Student: The target is the chemokine C-X-C motif chemokine 2: MARATLSAAPSNPRLLRVALLLLLLVAASRRAAGAPLATELRCQCLQTLQGIHLKNIQSVKVKSPGPHCAQTEVIATLKNGQKACLNPASPMVKKIIEKMLKNGKSN

The starting binder is a nanobody: QVQLVESGGGSVQAGGSLRLSCAASGSISSFRLLAWFRQAPGKGREGVAVIFNSPFYSDAVKGRFTISQDNAKNTLYLQMNSLKPEDTAMYYCAAIASDTEFYVDDLESSMDYWGQGTQVTVSS

Predicted complex (target, then binder):
């Protein structure tokens, strides 16, 4: 019967099982939902673009904060099909809403 | 599912006031955008006012109309002051669900839900 302090040999099956369990716990915590270390948020917008002309914007999608991203994201689709992220706090979003109201009575 | 029902329309003389209400069957706090539209006879339907984090107004009504919501009563409002004959129209409540895409050139087609409308008539 070996004691833990005197028999720290690598072939101790209890230490091997504990080490395996610790490795599984580390791996599980890396995949756990809501864990800030392993599955932390992946926002779609890593940066926002400037200099986008309002006339080149076809549509805008506003994504609420959620499990993937703690920030509001504003994603424009340009008329050429490209996507661009807008700063939610910028006056561009306000200008888009104002333009939509001005153009809402087009024939 | 979600139903929007307008009320408060009627006839007034120019310079008068009306308050429109829009009752929702679901929670209005869950919508991304709430709006009032209007359609005058023989005209297309046009945006009047929008709540998207804050209120926005068309140039035709800015300073005269006020859009607001009362989440406890599940109701969207349009306070209309200093009414003019050109404000005569059928007024519609509309909403966009969360994460819906907005088309800049066509706000009307971006709406997910519509009310049936309430008539406002302003006589000179």
């Amino acid at each position: 019967m070996a004691r833990a302090t005197l028999s720290a040999a690598p072939s101790n099956p209890r230490l091997l099982r504990v080490a395996l369990l610790l490795l599984l716990l580390v791996a599980a915590s890396r995949r756990a939902a809501g864990a800030p270390l392993a599955t932390e948020l992946r926002c779609q917008c890593l940066q926002t673009l400037q200099g986008i002309h309002l006339k080149n914007i076809q549509s805008v999608k506003v994504k609420s904060p959620g499990p993937h991203c703690a920030q509001t994201e504003v994603i424009a689709t340009l008329k050429n099909g490209q996507k661009a992220c807008l700063n939610p706090a910028s006056p561009m979003v306000k200008k888009i809403i104002e333009k939509m109201l001005k153009n809402g009575k087009s024939n | 599912q979600v139903q929007l029902v307008e009320s408060g329309g009627g006839s007034v003389q120019a310079g008068g006031s009306l308050r429109l209400s829009c009752a929702a069957s679901g929670s209005i706090s869950s919508f991304r955008l709430l709006a009032w539209f209007r359609q005058a006879p023989g005209k297309g339907r046009e945006g009047v006012a929008v709540i998207f984090n804050s209120p926005f107004y068309s140039d035709a009504v800015k300073g005269r109309f006020t859009i607001s919501q009362d989440n406890a009563k599940n109701t969207l409002y349009l306070q209309m002051n200093s009414l003019k004959p050109e404000d005569t129209a059928m007024y519609y409540c509309a909403a966009i669900a969360s994460d819906t895409e907005f088309y800049v050139d066509d706000l009307e087609s971006s709406m997910d839900y519509w009310g049936q409308g309430t008539q406002v008539t302003v006589s000179s």

Where do they meet?

Tutor: At a target strand, Gln58 to Lys63, and a neighboring helix bearing Val93, Ile97 and Met100. Numbering runs sequentially along each chain, not by an antibody scheme. All structures and binding effects here are model predictions, not experimental findings.

Student: How would E101Y change the binder's engagement with the target?

Tutor: It is predicted to weaken it. Glu101 in CDR3 hydrogen-bonds to the target's Ser59 and Thr77 and lies against Lys61. With tyrosine, the binder has no reliable placement, suggesting that this polar patch suits a carboxylate better than a bulky ring. The starting design remains our template, the best so far.

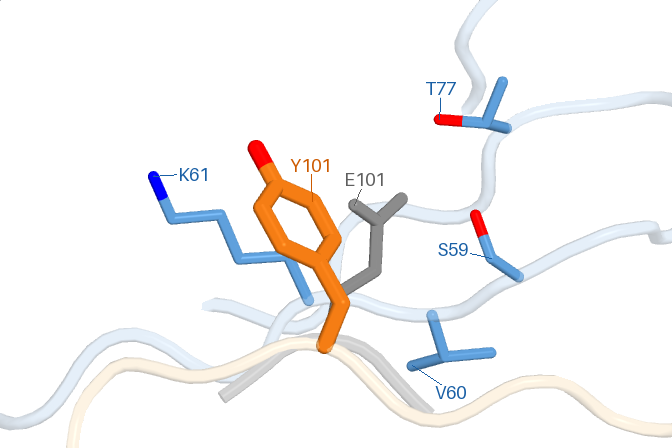
E101Y near target Ser59, Lys61 and Thr77, with the old side chain gray, the new one orange and target residues blue. These views use one predicted model apiece and draw its polar contacts as dashes; only those that persist from model to model count as bonds in the text.

Student: Does F102L sacrifice binding strength?

Tutor: No, predicted strength is preserved. Phe102 in CDR3 rests against the target's Ile97 and Met100 while its backbone hydrogen-bonds to Val60. Leucine keeps that bond and the Met100 contact, trading Ile97 for Val60, so a ring seems dispensable. A tie leaves the template unchanged.

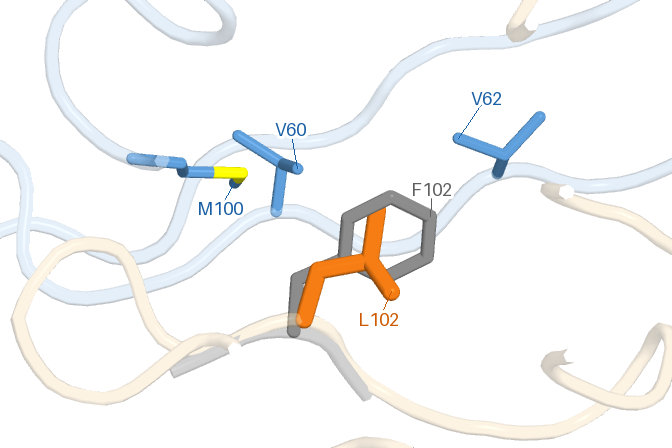
F102L near target Val60, Val62 and Met100, with the old binder overlaid on the new pose.

Student: If we introduce Y57E, should we expect the binder to improve?

Tutor: No, expect no meaningful change. Tyr57 in CDR2 only grazes the target's Leu101, as does glutamate, so probably little depends on this side chain.

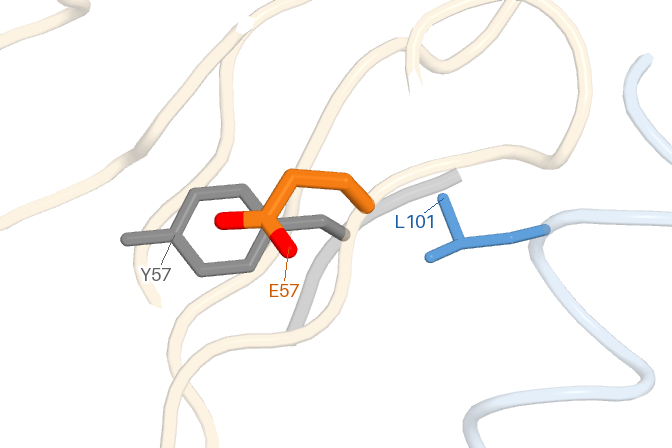
Y57E beside target Leu101.

Student: Any binding penalty from D59Y?

Tutor: None predicted, and no bonus either. Asp59 in CDR2 forms a salt bridge with the target's Lys102, whereas tyrosine finds no lasting partner. That bridge appears to be worth little.

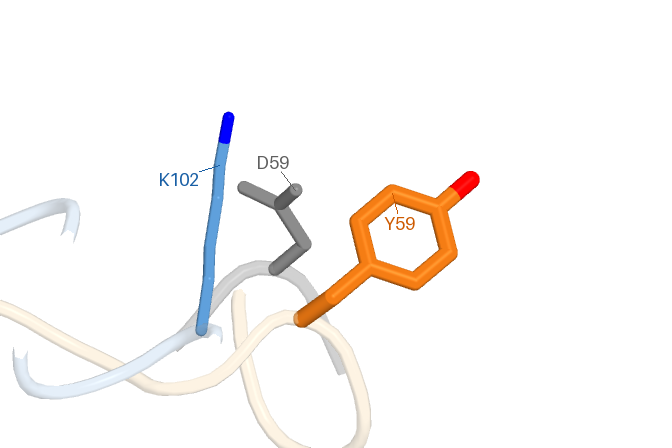
D59Y beside target Lys102.

Student: Will R32S let the binder engage the target more strongly?

Tutor: No, about as strongly in the model. Arg32 in CDR1 touches the target's Val62 and hydrogen-bonds to Ser64. Serine keeps only the Val62 contact, but the binder's Asp99 gains a backbone hydrogen bond with Val62. Gains and losses may cancel.

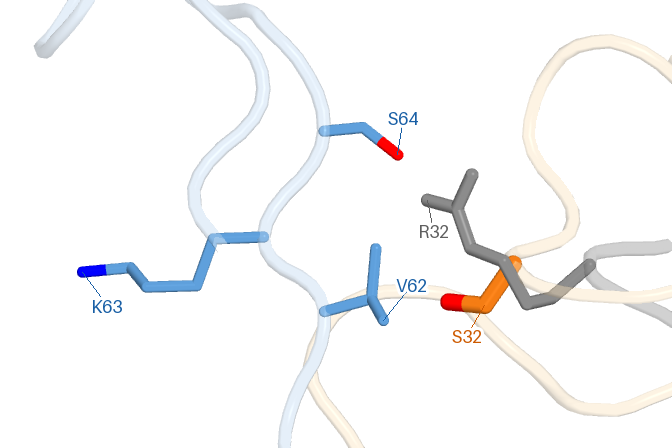
R32S near target Val62, Lys63 and Ser64.

Student: What does F102Y do to engagement?

Tutor: It weakens predicted engagement, and no dependable binding arrangement emerges. Tyrosine adds only a hydroxyl to the ring lying against the target's Ile97 and Met100. Burying that polar group among hydrophobic side chains is plausibly costly, so the template keeps phenylalanine.

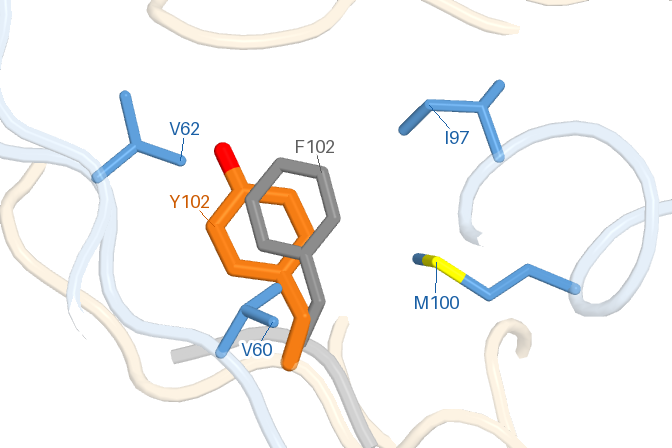
F102Y among target Val60, Val62, Ile97 and Met100.

Student: Does F56D give up any strength?

Tutor: No, computed strength holds. Phe56 in CDR2 leans on the target's Lys94 and Ile97. Aspartate still touches Ile97 and forms a salt bridge with Lys94, but sits near the negatively charged Glu98. Repulsion may offset the attraction.

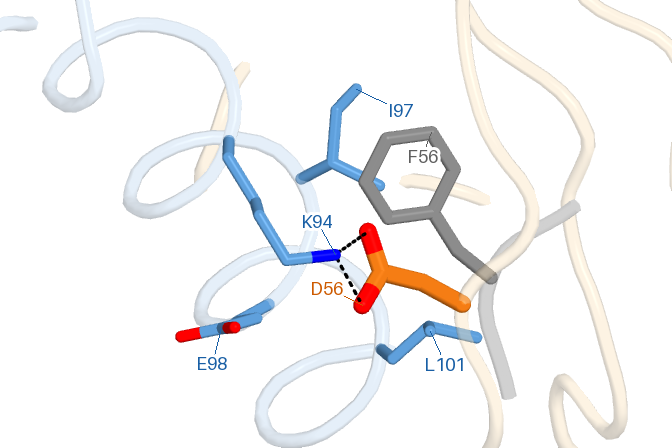
F56D near target Lys94, Ile97 and Glu98.

Student: Should we expect an improvement from D105L?

Tutor: No, expect a decline. Asp105 in CDR3 pairs with the target's Lys79 and Lys99, which leucine cannot do, and the model no longer places the binder convincingly. Yet the Lys79 bridge also disappears with F102L, R32S and F56D at no net cost. The trouble may be putting a greasy side chain in charged surroundings.

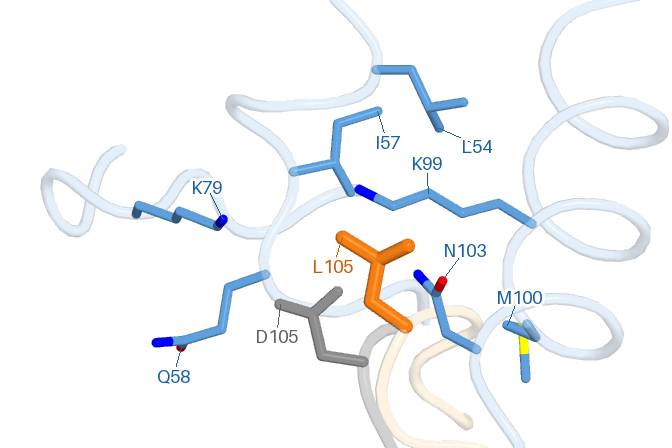
D105L near target Lys79, Lys99 and Asn103, with the variant overlaid on the earlier design's pose.

Student: Is there a penalty for F102W?

Tutor: Neither a penalty nor a bonus is predicted. Tryptophan keeps phenylalanine's backbone bond and its contacts with the target's Ile97 and Met100, and also reaches the Val60 and Val62 side chains. Size alone therefore seems unlikely to explain tyrosine's result, and extra contact brings no evident gain.

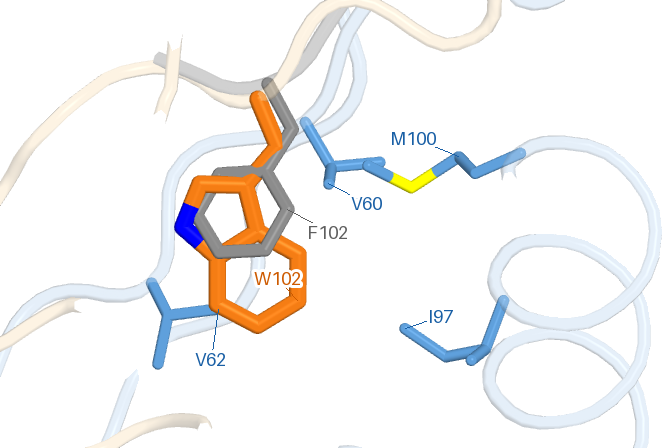
F102W among target Val60, Val62, Ile97 and Met100.

Student: Will Y103N make the binder hold on more strongly?

Tutor: No, the predicted hold is about the same. Tyr103 in CDR3 lies against the target's Ser59, while asparagine merely brushes Gln58, Ser59 and Met100. The binder's neighboring Val104 picks up contact with Ser59, perhaps compensating.

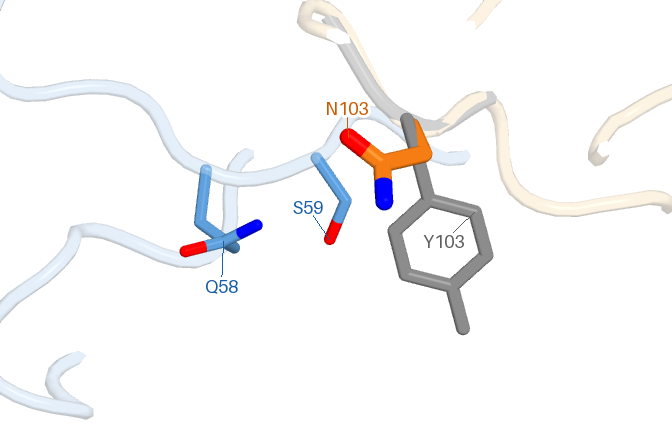
Y103N beside target Gln58 and Ser59.

Student: How would F52R affect engagement?

Tutor: It weakens predicted engagement severely. Phe52 in CDR2 nestles against the target's Val62, Val93 and Ile97, between strand and helix. With arginine there is no trustworthy pose, probably because this hydrophobic patch offers a buried charge no partner. We still have the starting template.

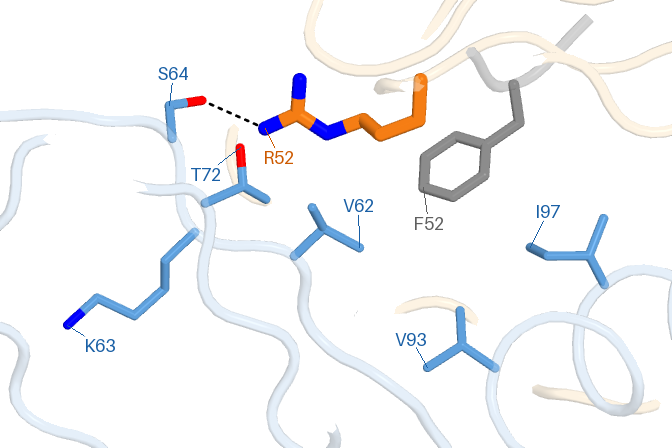
F52R near target Val62, Val93 and Ile97.

Student: Does F102I sacrifice strength?

Tutor: No, predicted strength improves, and this design becomes the template. Isoleucine keeps the backbone bond to the target's Val60 and the Met100 contact, while losing phenylalanine's contact with Ile97. The contacts don't explain the gain. One possibility is that isoleucine, branched next to the backbone unlike leucine or the aromatics, favors the extended shape needed for strand pairing.

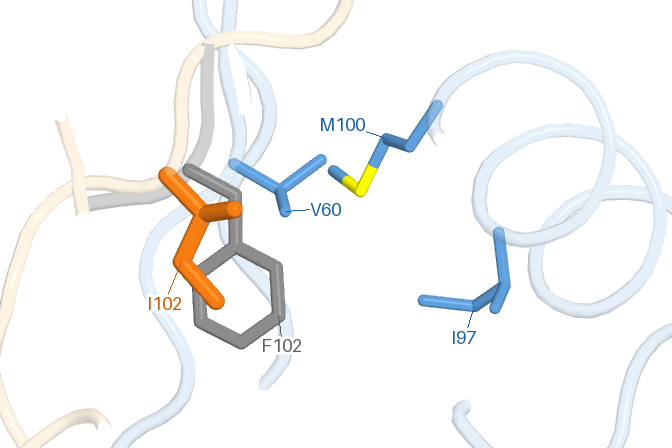
F102I near target Val60, Ile97 and Met100.

Student: If we add D59N, should we expect improvement?

Tutor: No, expect no real change. In this template the binder's Asp59 only skims the target's Lys102, and asparagine makes no persistent contact. As with tyrosine, removing the charge seems immaterial. Asp59 stays.

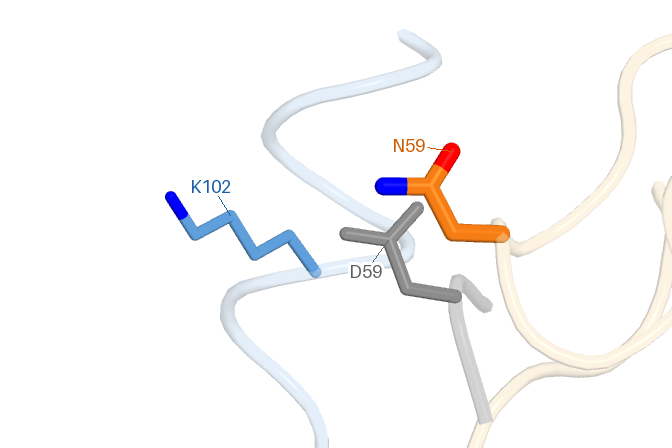
D59N beside target Lys102.

Student: Any penalty from N53R?

Tutor: None; the prediction is a bonus. Asn53 in CDR2 hardly reaches the target's Pro88, whereas the longer arginine settles against it. The binder's Glu101 also gains a salt bridge with target Lys83, and either change could contribute. The template now carries N53R/F102I.

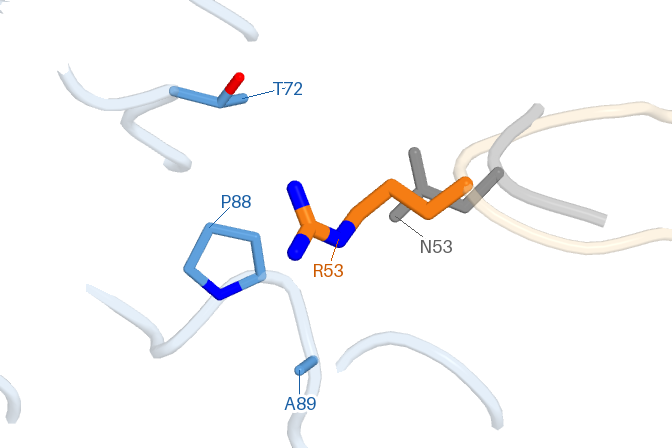
N53R near target Thr72, Pro88 and Ala89.

Student: Will R32V let the binder engage more strongly?

Tutor: Yes, more strongly in the model, so it joins the template. Valine keeps the contact with the target's Val62 but gives up arginine's hydrogen bond to that residue's backbone. The binder's Asp99 now pairs with the Val62 backbone and forms a salt bridge to Lys63, while binder Ser98 hydrogen-bonds to the Ser64 backbone. The Lys83 bridge goes.

A shorter side chain may let CDR3 close onto the strand. Serine also allowed the Asp99 backbone bond, without a net gain, so valine's hydrophobicity could matter too, though the two swaps start from different templates.

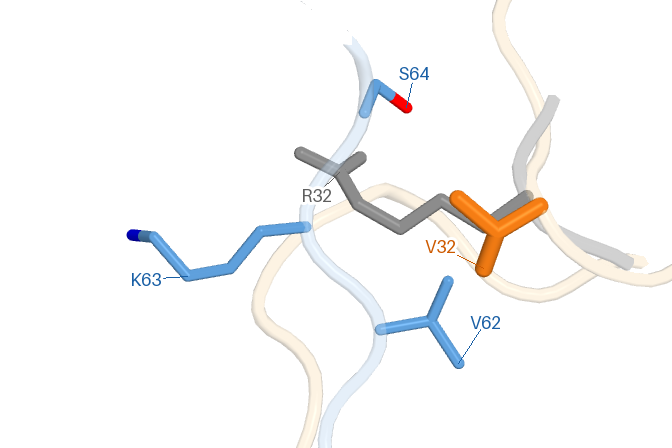
R32V near target Val62, Lys63 and Ser64.

Student: How would R53F change engagement?

Tutor: It leaves predicted engagement essentially unchanged. Phenylalanine keeps arginine's contact with the target's Pro88 and adds Val62, Thr72, Val74 and Val93, while the binder's Phe56 loses touch with target Glu98. Reaching Pro88 may matter more than charge or broader packing. The template keeps arginine.

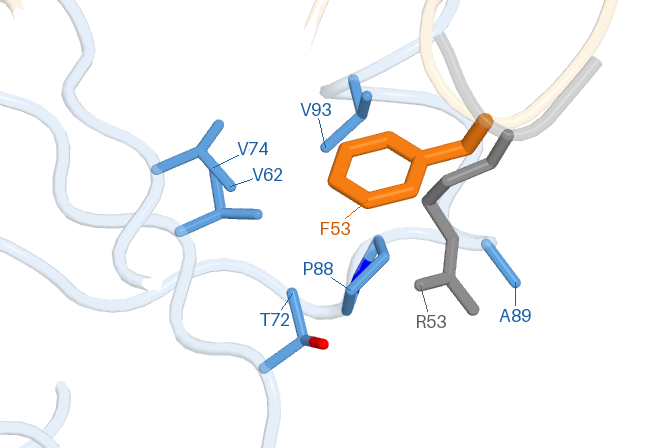
R53F among target Val62, Thr72, Val74, Pro88 and Val93.

Student: Which design comes out best overall?

Tutor: R32V/N53R/F102I, which has a confidently modelled interface and is predicted to bind far better than the start: QVQLVESGGGSVQAGGSLRLSCAASGSISSFVLLAWFRQAPGKGREGVAVIFRSPFYSDAVKGRFTISQDNAKNTLYLQMNSLKPEDTAMYYCAAIASDTEIYVDDLESSMDYWGQGTQVTVSS

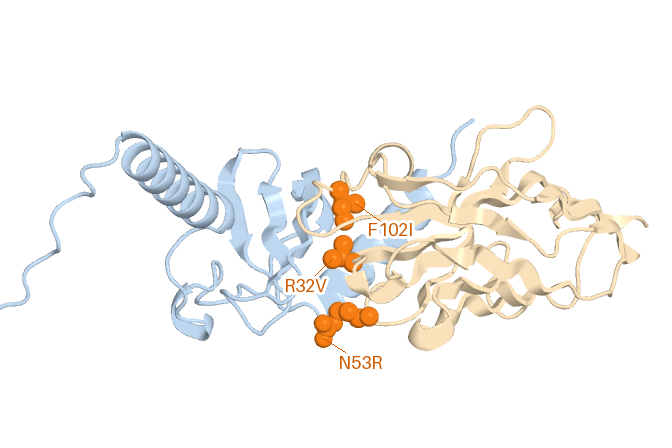
The final complex, with the target pale blue, the binder pale orange and the side chains that differ from the start as orange spheres.

Student: So what does this target want from a binder?

Tutor: The predictions favor a CDR3 that runs along the target's strand, with binder Asp99, Ile102 and Val104 pairing backbone to backbone with Val62, Val60 and Gln58. They also favor hydrophobic cover for the strand and helix: binder Phe52 against Val62, Val93 and Ile97, and Ile102 against Val60 and Met100. Binder Val50 and Leu107 add helix contacts, though neither is varied here.

Around that core, they favor Glu101 facing the target's Ser59, Lys61 and Thr77, a small hydrophobic residue at binder position 32, and a side chain at 53 large enough to reach Pro88. Binder positions 56, 57, 59 and 103 tolerate the swaps tried.

They argue against arginine at 52, tyrosine at 101 or 102, and leucine in place of Asp105, even though that aspartate has no steady contact in the final model. And as tryptophan at 102 and phenylalanine at 53 show, touching more of the target need not improve predicted binding.